Side-chain substitutions in a minibinder against GrpE

GrpE is the bacterial nucleotide exchange factor that helps the chaperone DnaK release ADP. The site considered here was a mostly helical surface, where leucines and aromatic side chains lay among charged residues, many of them acidic.

The target sequence was: MSDLEREKTEIPCPGGGSPIRTTYGDVAKKSSLKSSRGHEYKFKYSDQSKLRSAFNNLERLQKDLERFSKDHERKMERGQKEFFEAYQNVIGNADILLKR

The starting minibinder, 94 residues long, was: SLFETLASAFAMFIEAKGLSPEVSRLLARLNLRYMARVMVDRWVEEGRRIGEDAFKAEARRQFEAYGAEFGYDDDDLDRFMELIDERFEALRRQ

The two are predicted to dock like this:
Amino acid sequence: MSDLEREKTEIPCPGGGSPIRTTYGDVAKKSSLKSSRGHEYKFKYSDQSKLRSAFNNLERLQKDLERFSKDHERKMERGQKEFFEAYQNVIGNADILLKR
Amino acid sequence: SLFETLASAFAMFIEAKGLSPEVSRLLARLNLRYMARVMVDRWVEEGRRIGEDAFKAEARRQFEAYGAEFGYDDDDLDRFMELIDERFEALRRQ
């Protein structure tokens, strides 16, 4: 089960009161959800099928983000190394003038 | 910090993609798992030089210091800490 399917969400209770706490997976896969008071959503399969297709798109987007993040980390590490080396060269190569 | 690097990558990605606030929020929640995994795995790669409790305290401190800057709230922090524990458990089972 994907991380997205386990992610929590809330939907309004049909009869009022506290929202139904559920997951995106439940909304996409279960034919119905009931509140603690017995009020019920009955979901349409065709709508759920479109929602599951959107899951696939978001999972691809998450994988793209992970790749982007890894590349960003590598660039940041290189940039930090270049900065500190340049800084150390400025300090280390400076002419030192001692005051008597 | 590693947290700040990971969070800034997310912010740059969201801006580049032009995602709706609703999709961005959901993706932010999903990215908490990736960030927890990267931070724990880095701690392992570095030799587990501090204990698990000390690592968790440091990860919480980084999130508290920088999280609001990137739009994360206390519910995100709670979830992030849960995901760190999940990653610890996953590593013990390997």

Every structure and outcome described here was predicted by a model, and no binding was measured.

At the start, the binder's first helix lay along the target from Leu61 to Met76. Its second helix shared part of that stretch and also reached target Asp3, Leu4, Glu7 and Tyr24. Each variant was made from the best design so far, called the incumbent, and its substitutions were carried forward only if it ranked better.

S8T, in the first helix, left the ranking about where it was. Binder Ser8 had formed a hydrogen bond with target His72, whereas threonine only grazed that ring. The bond apparently contributed little, and the starting design remained the incumbent.

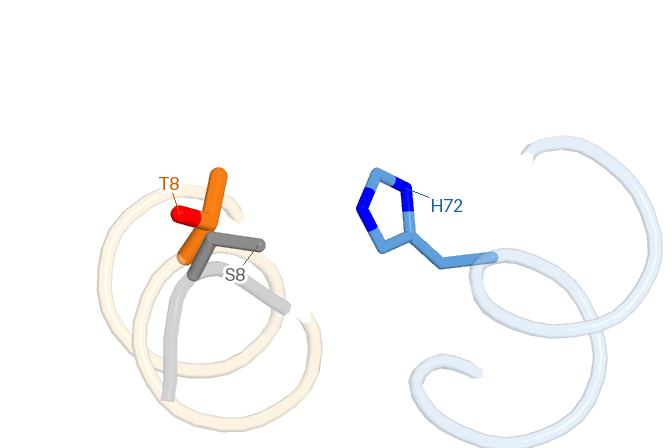
S8T beside target His72, with the old side chain in gray, the new one in orange and the target residue in blue. Dashes in these pictures mark polar contacts in a single prediction; the text goes by what most predictions agree on, which may be fewer bonds.

R42Y, in the second helix, was predicted to be tolerated, without benefit. Arginine had made salt bridges with target Glu73 and Glu77, while tyrosine found no lasting partner. Elsewhere, binder Asn31 gained a hydrogen bond to target Gln62. Either the bridges were worth little, as is common for exposed charge pairs, or the new bond offset their loss.

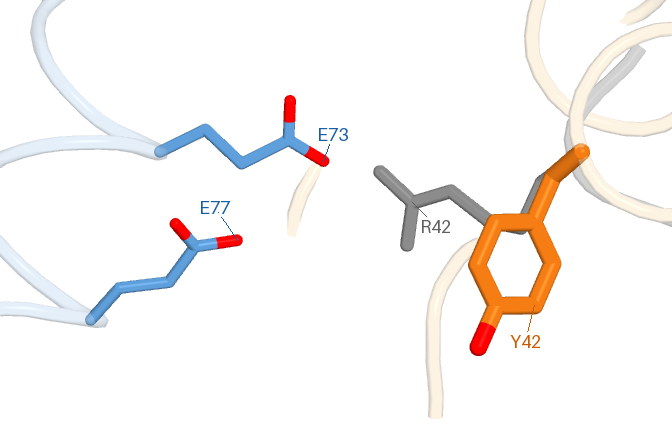
R42Y shown with target Glu73 and Glu77.

V38Y, also in the second helix, ranked level with the incumbent and was not kept. Valine had scarcely reached target Glu73. The longer tyrosine lay against target Lys70 and Glu73 and hydrogen-bonded to the glutamate, although binder Leu27 lost touch with target Gln62. Added contacts alone did not guarantee a better design.

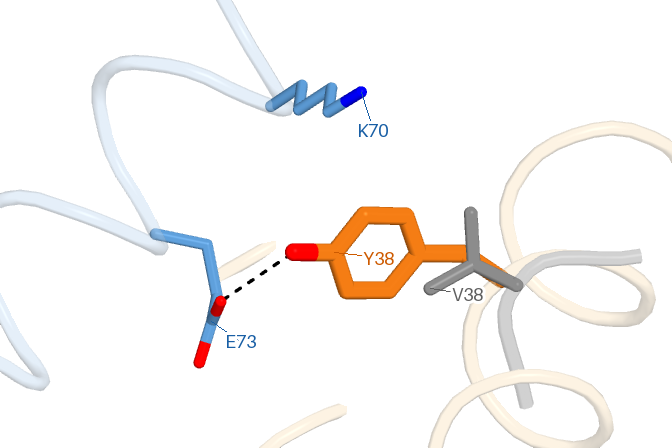
V38Y shown with target Lys70 and Glu73.

L6Y, in the first helix, was superior by the score and gave a new incumbent. Leucine had only brushed target Ser69, but tyrosine rested against Ser69 and Glu73 and formed a hydrogen bond with the latter. A ring tipped with a hydroxyl probably suited this polar patch, enough to outweigh the lost contacts of binder Tyr34 with target Ser69 and binder Arg42 with target Glu77.

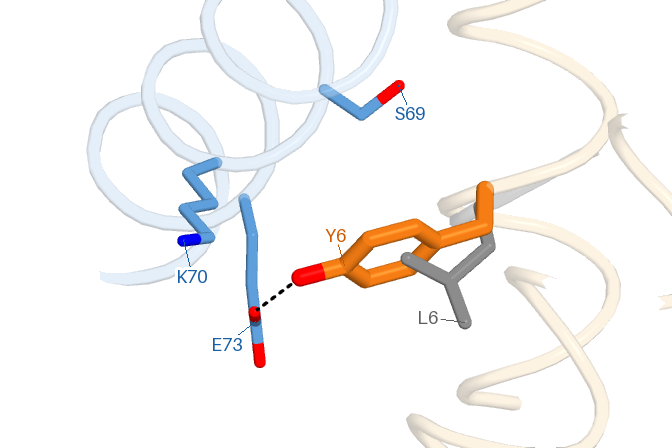
L6Y alongside target Ser69, Lys70 and Glu73.

L27H, in the second helix, ranked worse and was dropped. Both side chains touched target Leu61, and binder Arg79 even gained a salt bridge to target Glu7, so the contacts did not explain the decline. One possibility was that the polar ring fitted poorly against a leucine.

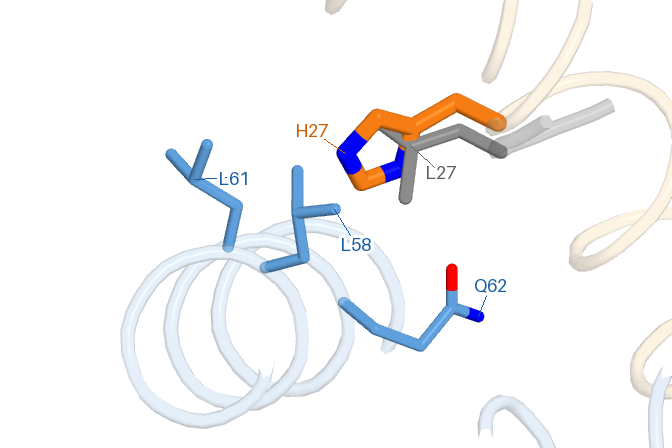
L27H among target Leu58, Leu61 and Gln62.

F13A, in the first helix, made no appreciable difference to the ranking. Phenylalanine had spanned target Leu61, Asp64, Leu65 and Phe68, of which alanine retained only Phe68. Binder Tyr6 picked up target Lys70, while binder Asn31 left target Leu65. It was unclear why so much packing could be spared, and the incumbent kept Phe13.

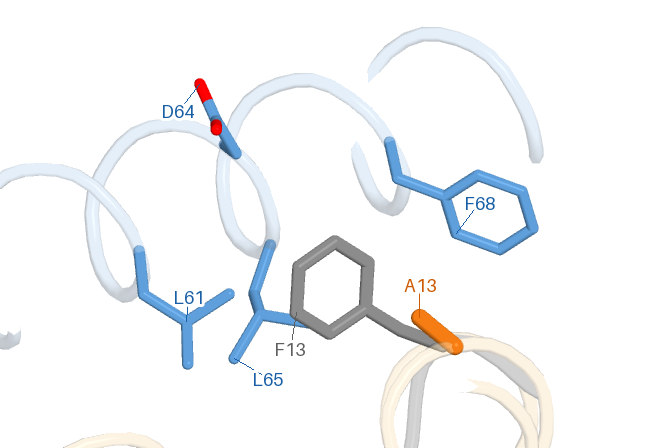
F13A facing target Leu61, Asp64, Leu65 and Phe68.

The variant combining T5N and L19Y was expected to be a far weaker binder and was discarded. Binder Thr5, in the first helix, had rested on target Glu73, and binder Leu19, in the following loop, on target Leu61. After the change, the binder could not be placed reliably on the target, so there were no new contacts to interpret. Either substitution, or both, could have been responsible.

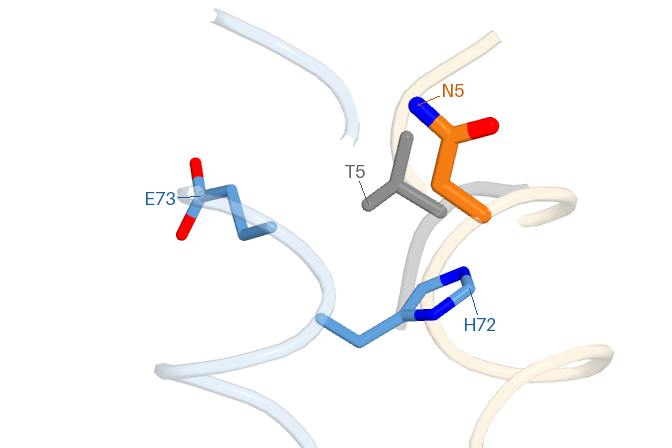
T5N shown with target His72 and Glu73.

M12F, in the first helix, was neutral by the score and was not adopted. The ring lay against target Phe68 and His72 just as methionine had, and binder Arg79 gained a salt bridge to target Glu7. Either hydrophobic side chain seemed adequate to cover this aromatic patch.

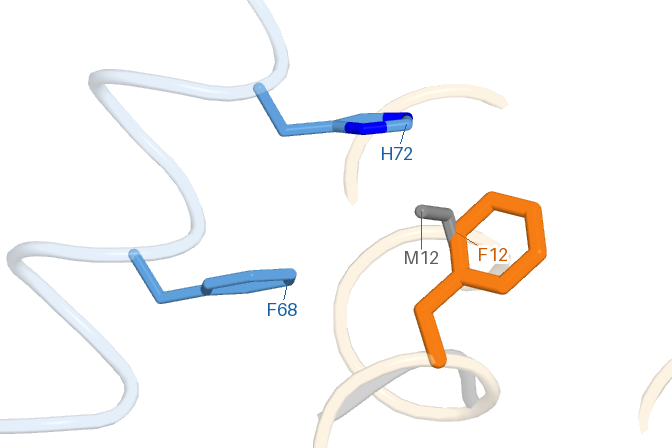
M12F beside target Phe68 and His72.

F10M, in the same helix, was predicted to be advantageous and joined L6Y in the incumbent. Methionine kept phenylalanine's contact with target Leu65. In the second helix, binder Leu30 now reached target Leu58, and binder Asn31 hydrogen-bonded to target Gln62. The slimmer, more flexible side chain may have let that helix settle more closely onto the target.

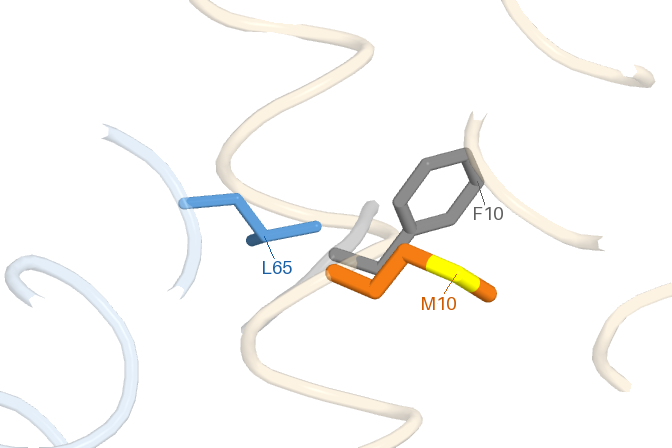
F10M next to target Leu65.

A9K, in the first helix, was inferior by the score to this new incumbent. Alanine had nestled against target Phe68, Ser69 and His72. Lysine kept Ser69 and hydrogen-bonded to His72 but gave up Phe68, and binder Thr5 and Tyr6 both lost their packing against target Glu73. The long, charged side chain was probably too large for so close an approach.

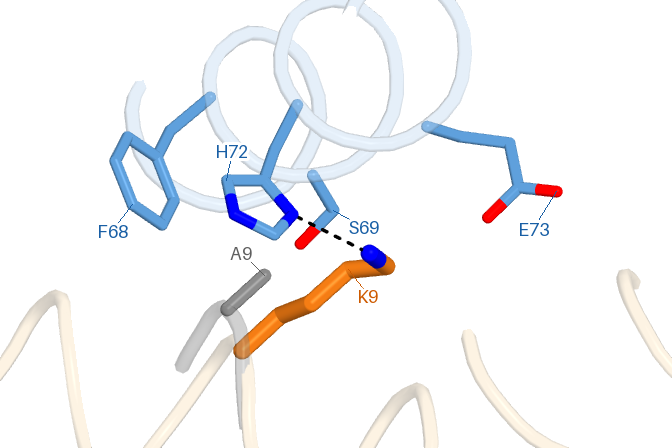
A9K among target Phe68, Ser69, His72 and Glu73.

With F13H, the design ranked worse. Histidine held on to target Asp64, Leu65 and Phe68 but not Leu61, and binder Asn31 lost its bond to target Gln62. New salt bridges to target Glu7 did not compensate. Since alanine had earlier given up Leu61 without penalty, the likelier cost was placing a polar ring against hydrophobic neighbors.

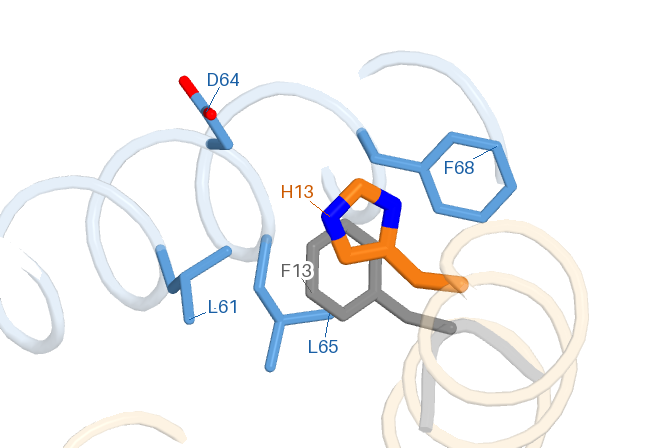
F13H facing target Leu61, Asp64, Leu65 and Phe68.

F13Y ranked on a par with the incumbent, which stayed unchanged. Tyrosine also let go of target Leu61 while keeping the other packing, and it added a hydrogen bond to target Asp64, which formed a salt bridge with binder Lys17 too. Unlike histidine, it offered a largely nonpolar ring, which may explain why it was tolerated.

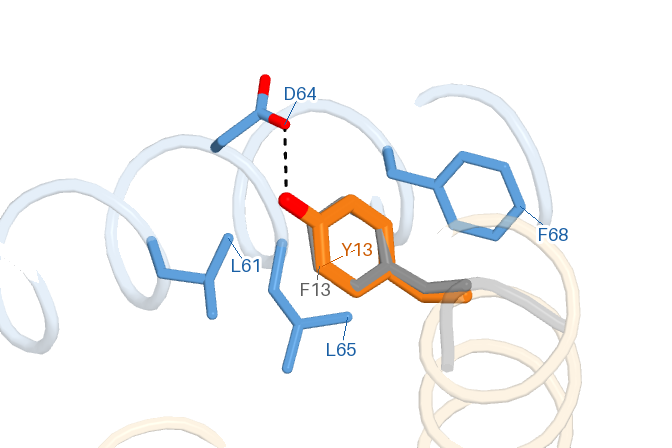
F13Y shown with target Leu61, Asp64, Leu65 and Phe68.

L27E was predicted to be tolerated but brought no gain. In this incumbent, binder Leu27 touched target Leu58, Leu61, Gln62 and Leu65, and glutamate retained only Gln62 and Leu65. Binder Leu26 and Leu30 also left target Leu58, while binder Arg37 gained a salt bridge to target Glu66 that may have compensated. Polarity alone therefore could not account for the earlier result with histidine here.

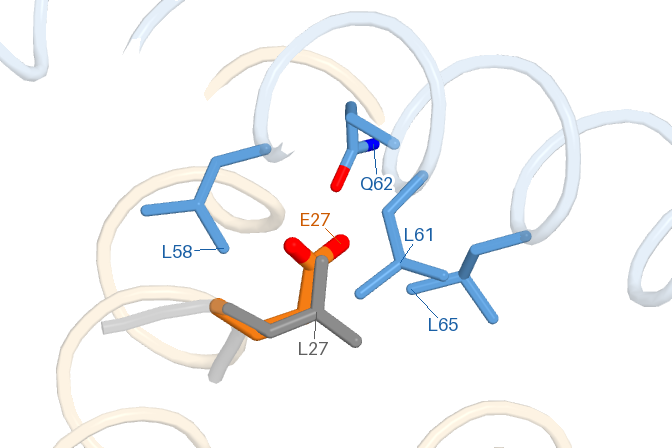
L27E among target Leu58, Leu61, Gln62 and Leu65.

The charge reversal R42D ranked about the same and was not carried forward. The salt bridge to target Glu73 disappeared, and aspartate made no persistent contact in its place. Together with R42Y, this suggested that the design depended little on binder Arg42.

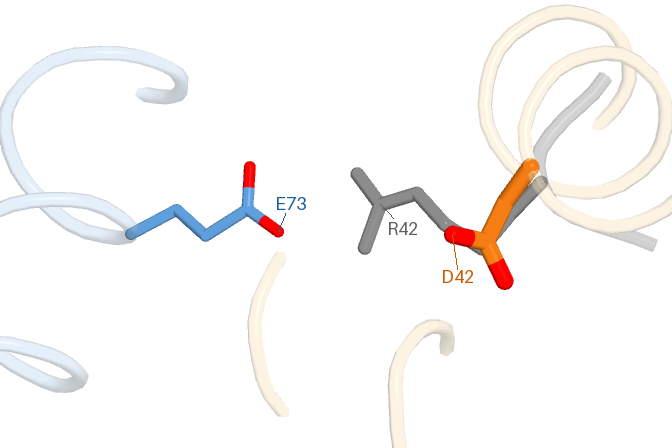
R42D shown with target Glu73.

Y6F and R29K, made together, were predicted to be damaging. In the second helix, lysine preserved arginine's packing and salt bridge with target Glu7. Phenylalanine, lacking the hydroxyl, lost the hydrogen bond to target Glu73 and no longer sat steadily on Ser69 or Glu73. Binder Tyr34 also lost its bond to the backbone of target Glu66. The missing hydroxyl was a plausible cause, though neither substitution was tested alone.

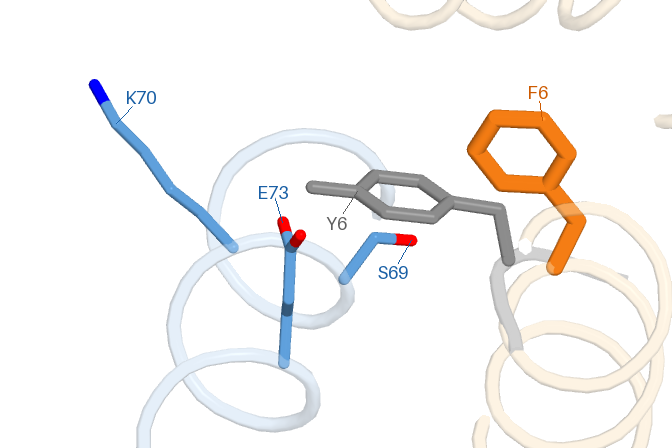
Y6F alongside target Ser69, Lys70 and Glu73.

Y34F, in the second helix, was neither superior nor inferior by the score, so tyrosine stayed. The hydrogen bond to the backbone of target Glu66 was lost, as was that between binder Asn31 and target Gln62. However, the ring remained on target Glu66 and extended to Ser69 and Lys70, and this broader packing may have made up the difference.

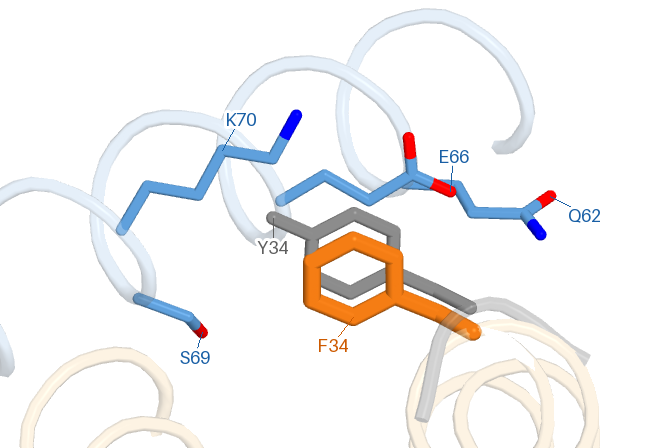
Y34F with target Gln62, Glu66, Ser69 and Lys70.

The A9G variant was expected to be a weaker binder. Without alanine's methyl group, the position only skimmed target Leu65, Phe68, Ser69 and His72, and glycine also tends to destabilize helices. With both lysine and glycine ranking worse, this spot appeared to call for a small side chain that still filled the gap.

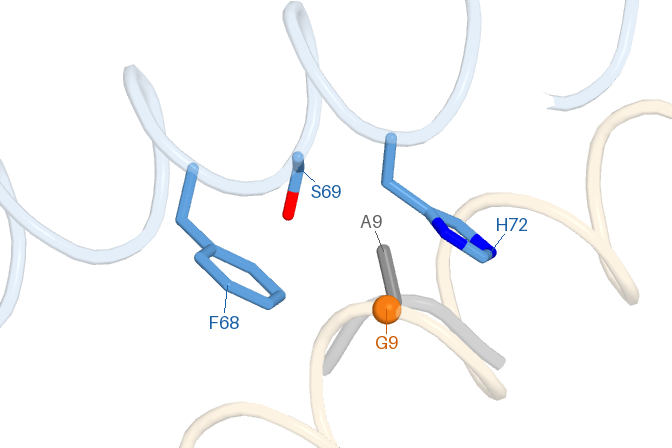
A9G beside target Phe68, Ser69 and His72.

The pair L2K and R33E ranked worse than the incumbent. Binder Lys2, in the first helix, formed a salt bridge with target Glu73, which leucine had hardly reached. In the second helix, binder Glu33 lost arginine's packing and salt bridge with target Asp3, and sat near the like-charged target Glu66 where arginine had been near target Arg6. An acid among acidic partners may have outweighed the new bridge, but the two effects could not be separated.

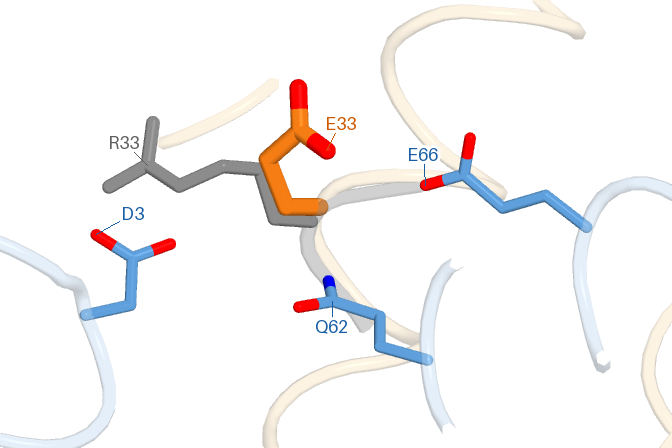
R33E shown with target Asp3, Gln62 and Glu66.

S8N together with R29V ranked better, and both entered the incumbent. Binder Ser8 had by now only grazed target His72, and asparagine had no stable contact. Valine gave up arginine's salt bridge to target Glu7 but lay against Asp3 and Glu7, while binder Arg25 took over the bridge. Binder Leu26 also reached target Glu7, and binder Leu30 traded target Asp3 for Glu59. This repacking may have supplied the gain, though neither substitution could be credited alone.

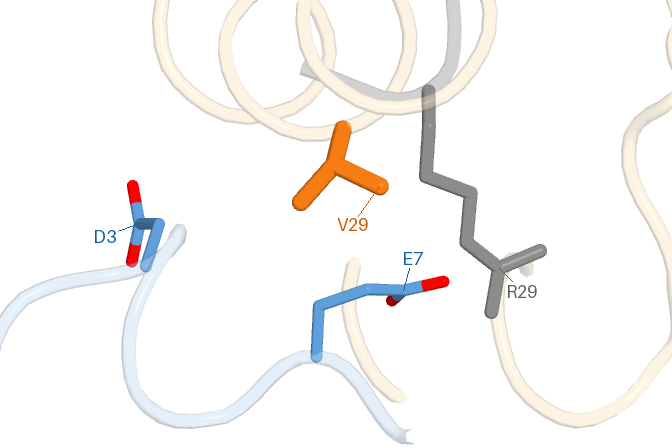
R29V beside target Asp3 and Glu7.

That variant was the best design overall. It carried L6Y, S8N, F10M and R29V, ranked far better than the starting design, and had a confidently predicted interface.

Its sequence was: SLFETYANAMAMFIEAKGLSPEVSRLLAVLNLRYMARVMVDRWVEEGRRIGEDAFKAEARRQFEAYGAEFGYDDDDLDRFMELIDERFEALRRQ

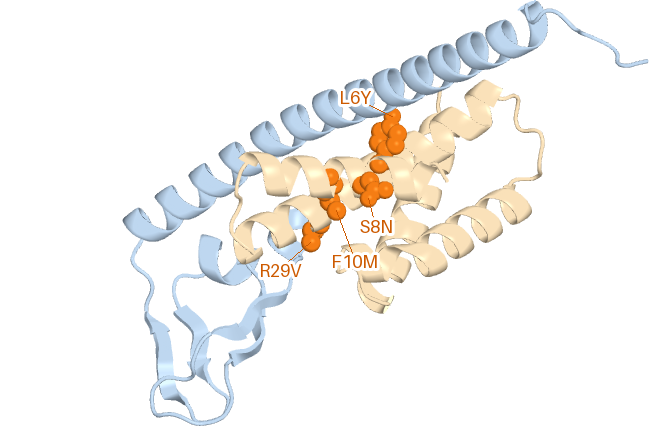
The whole final complex, with the target in pale blue, the binder in pale orange and the side chains that differ from the start as orange spheres.

Taken together, the predictions favored a binder that laid two helices over the target's leucines and Phe68, with polar partners for the surrounding acids. In the binder's first helix, they preferred tyrosine at position 6, hydrogen-bonded to target Glu73, alanine at position 9 against target Phe68, Ser69 and His72, and methionine over phenylalanine at position 10 on target Leu65. Position 12 accepted methionine or phenylalanine, and position 13 accepted phenylalanine, tyrosine or alanine.

In the second helix of the favored design, binder Leu26, Leu27 and Leu30 covered the target's leucines, although position 27 also tolerated glutamate. Binder Arg25 and Arg33 paired with target Glu7 and Asp3, with a compact valine at position 29 between them. Binder positions 34, 38 and 42 were indifferent to the substitutions tried.

The predictions disfavored lysine or glycine at binder position 9 and histidine at positions 13 or 27. On the less certain evidence of paired substitutions, they also argued against removing the hydroxyl of binder Tyr6, making position 33 acidic and, most strongly, combining T5N with L19Y.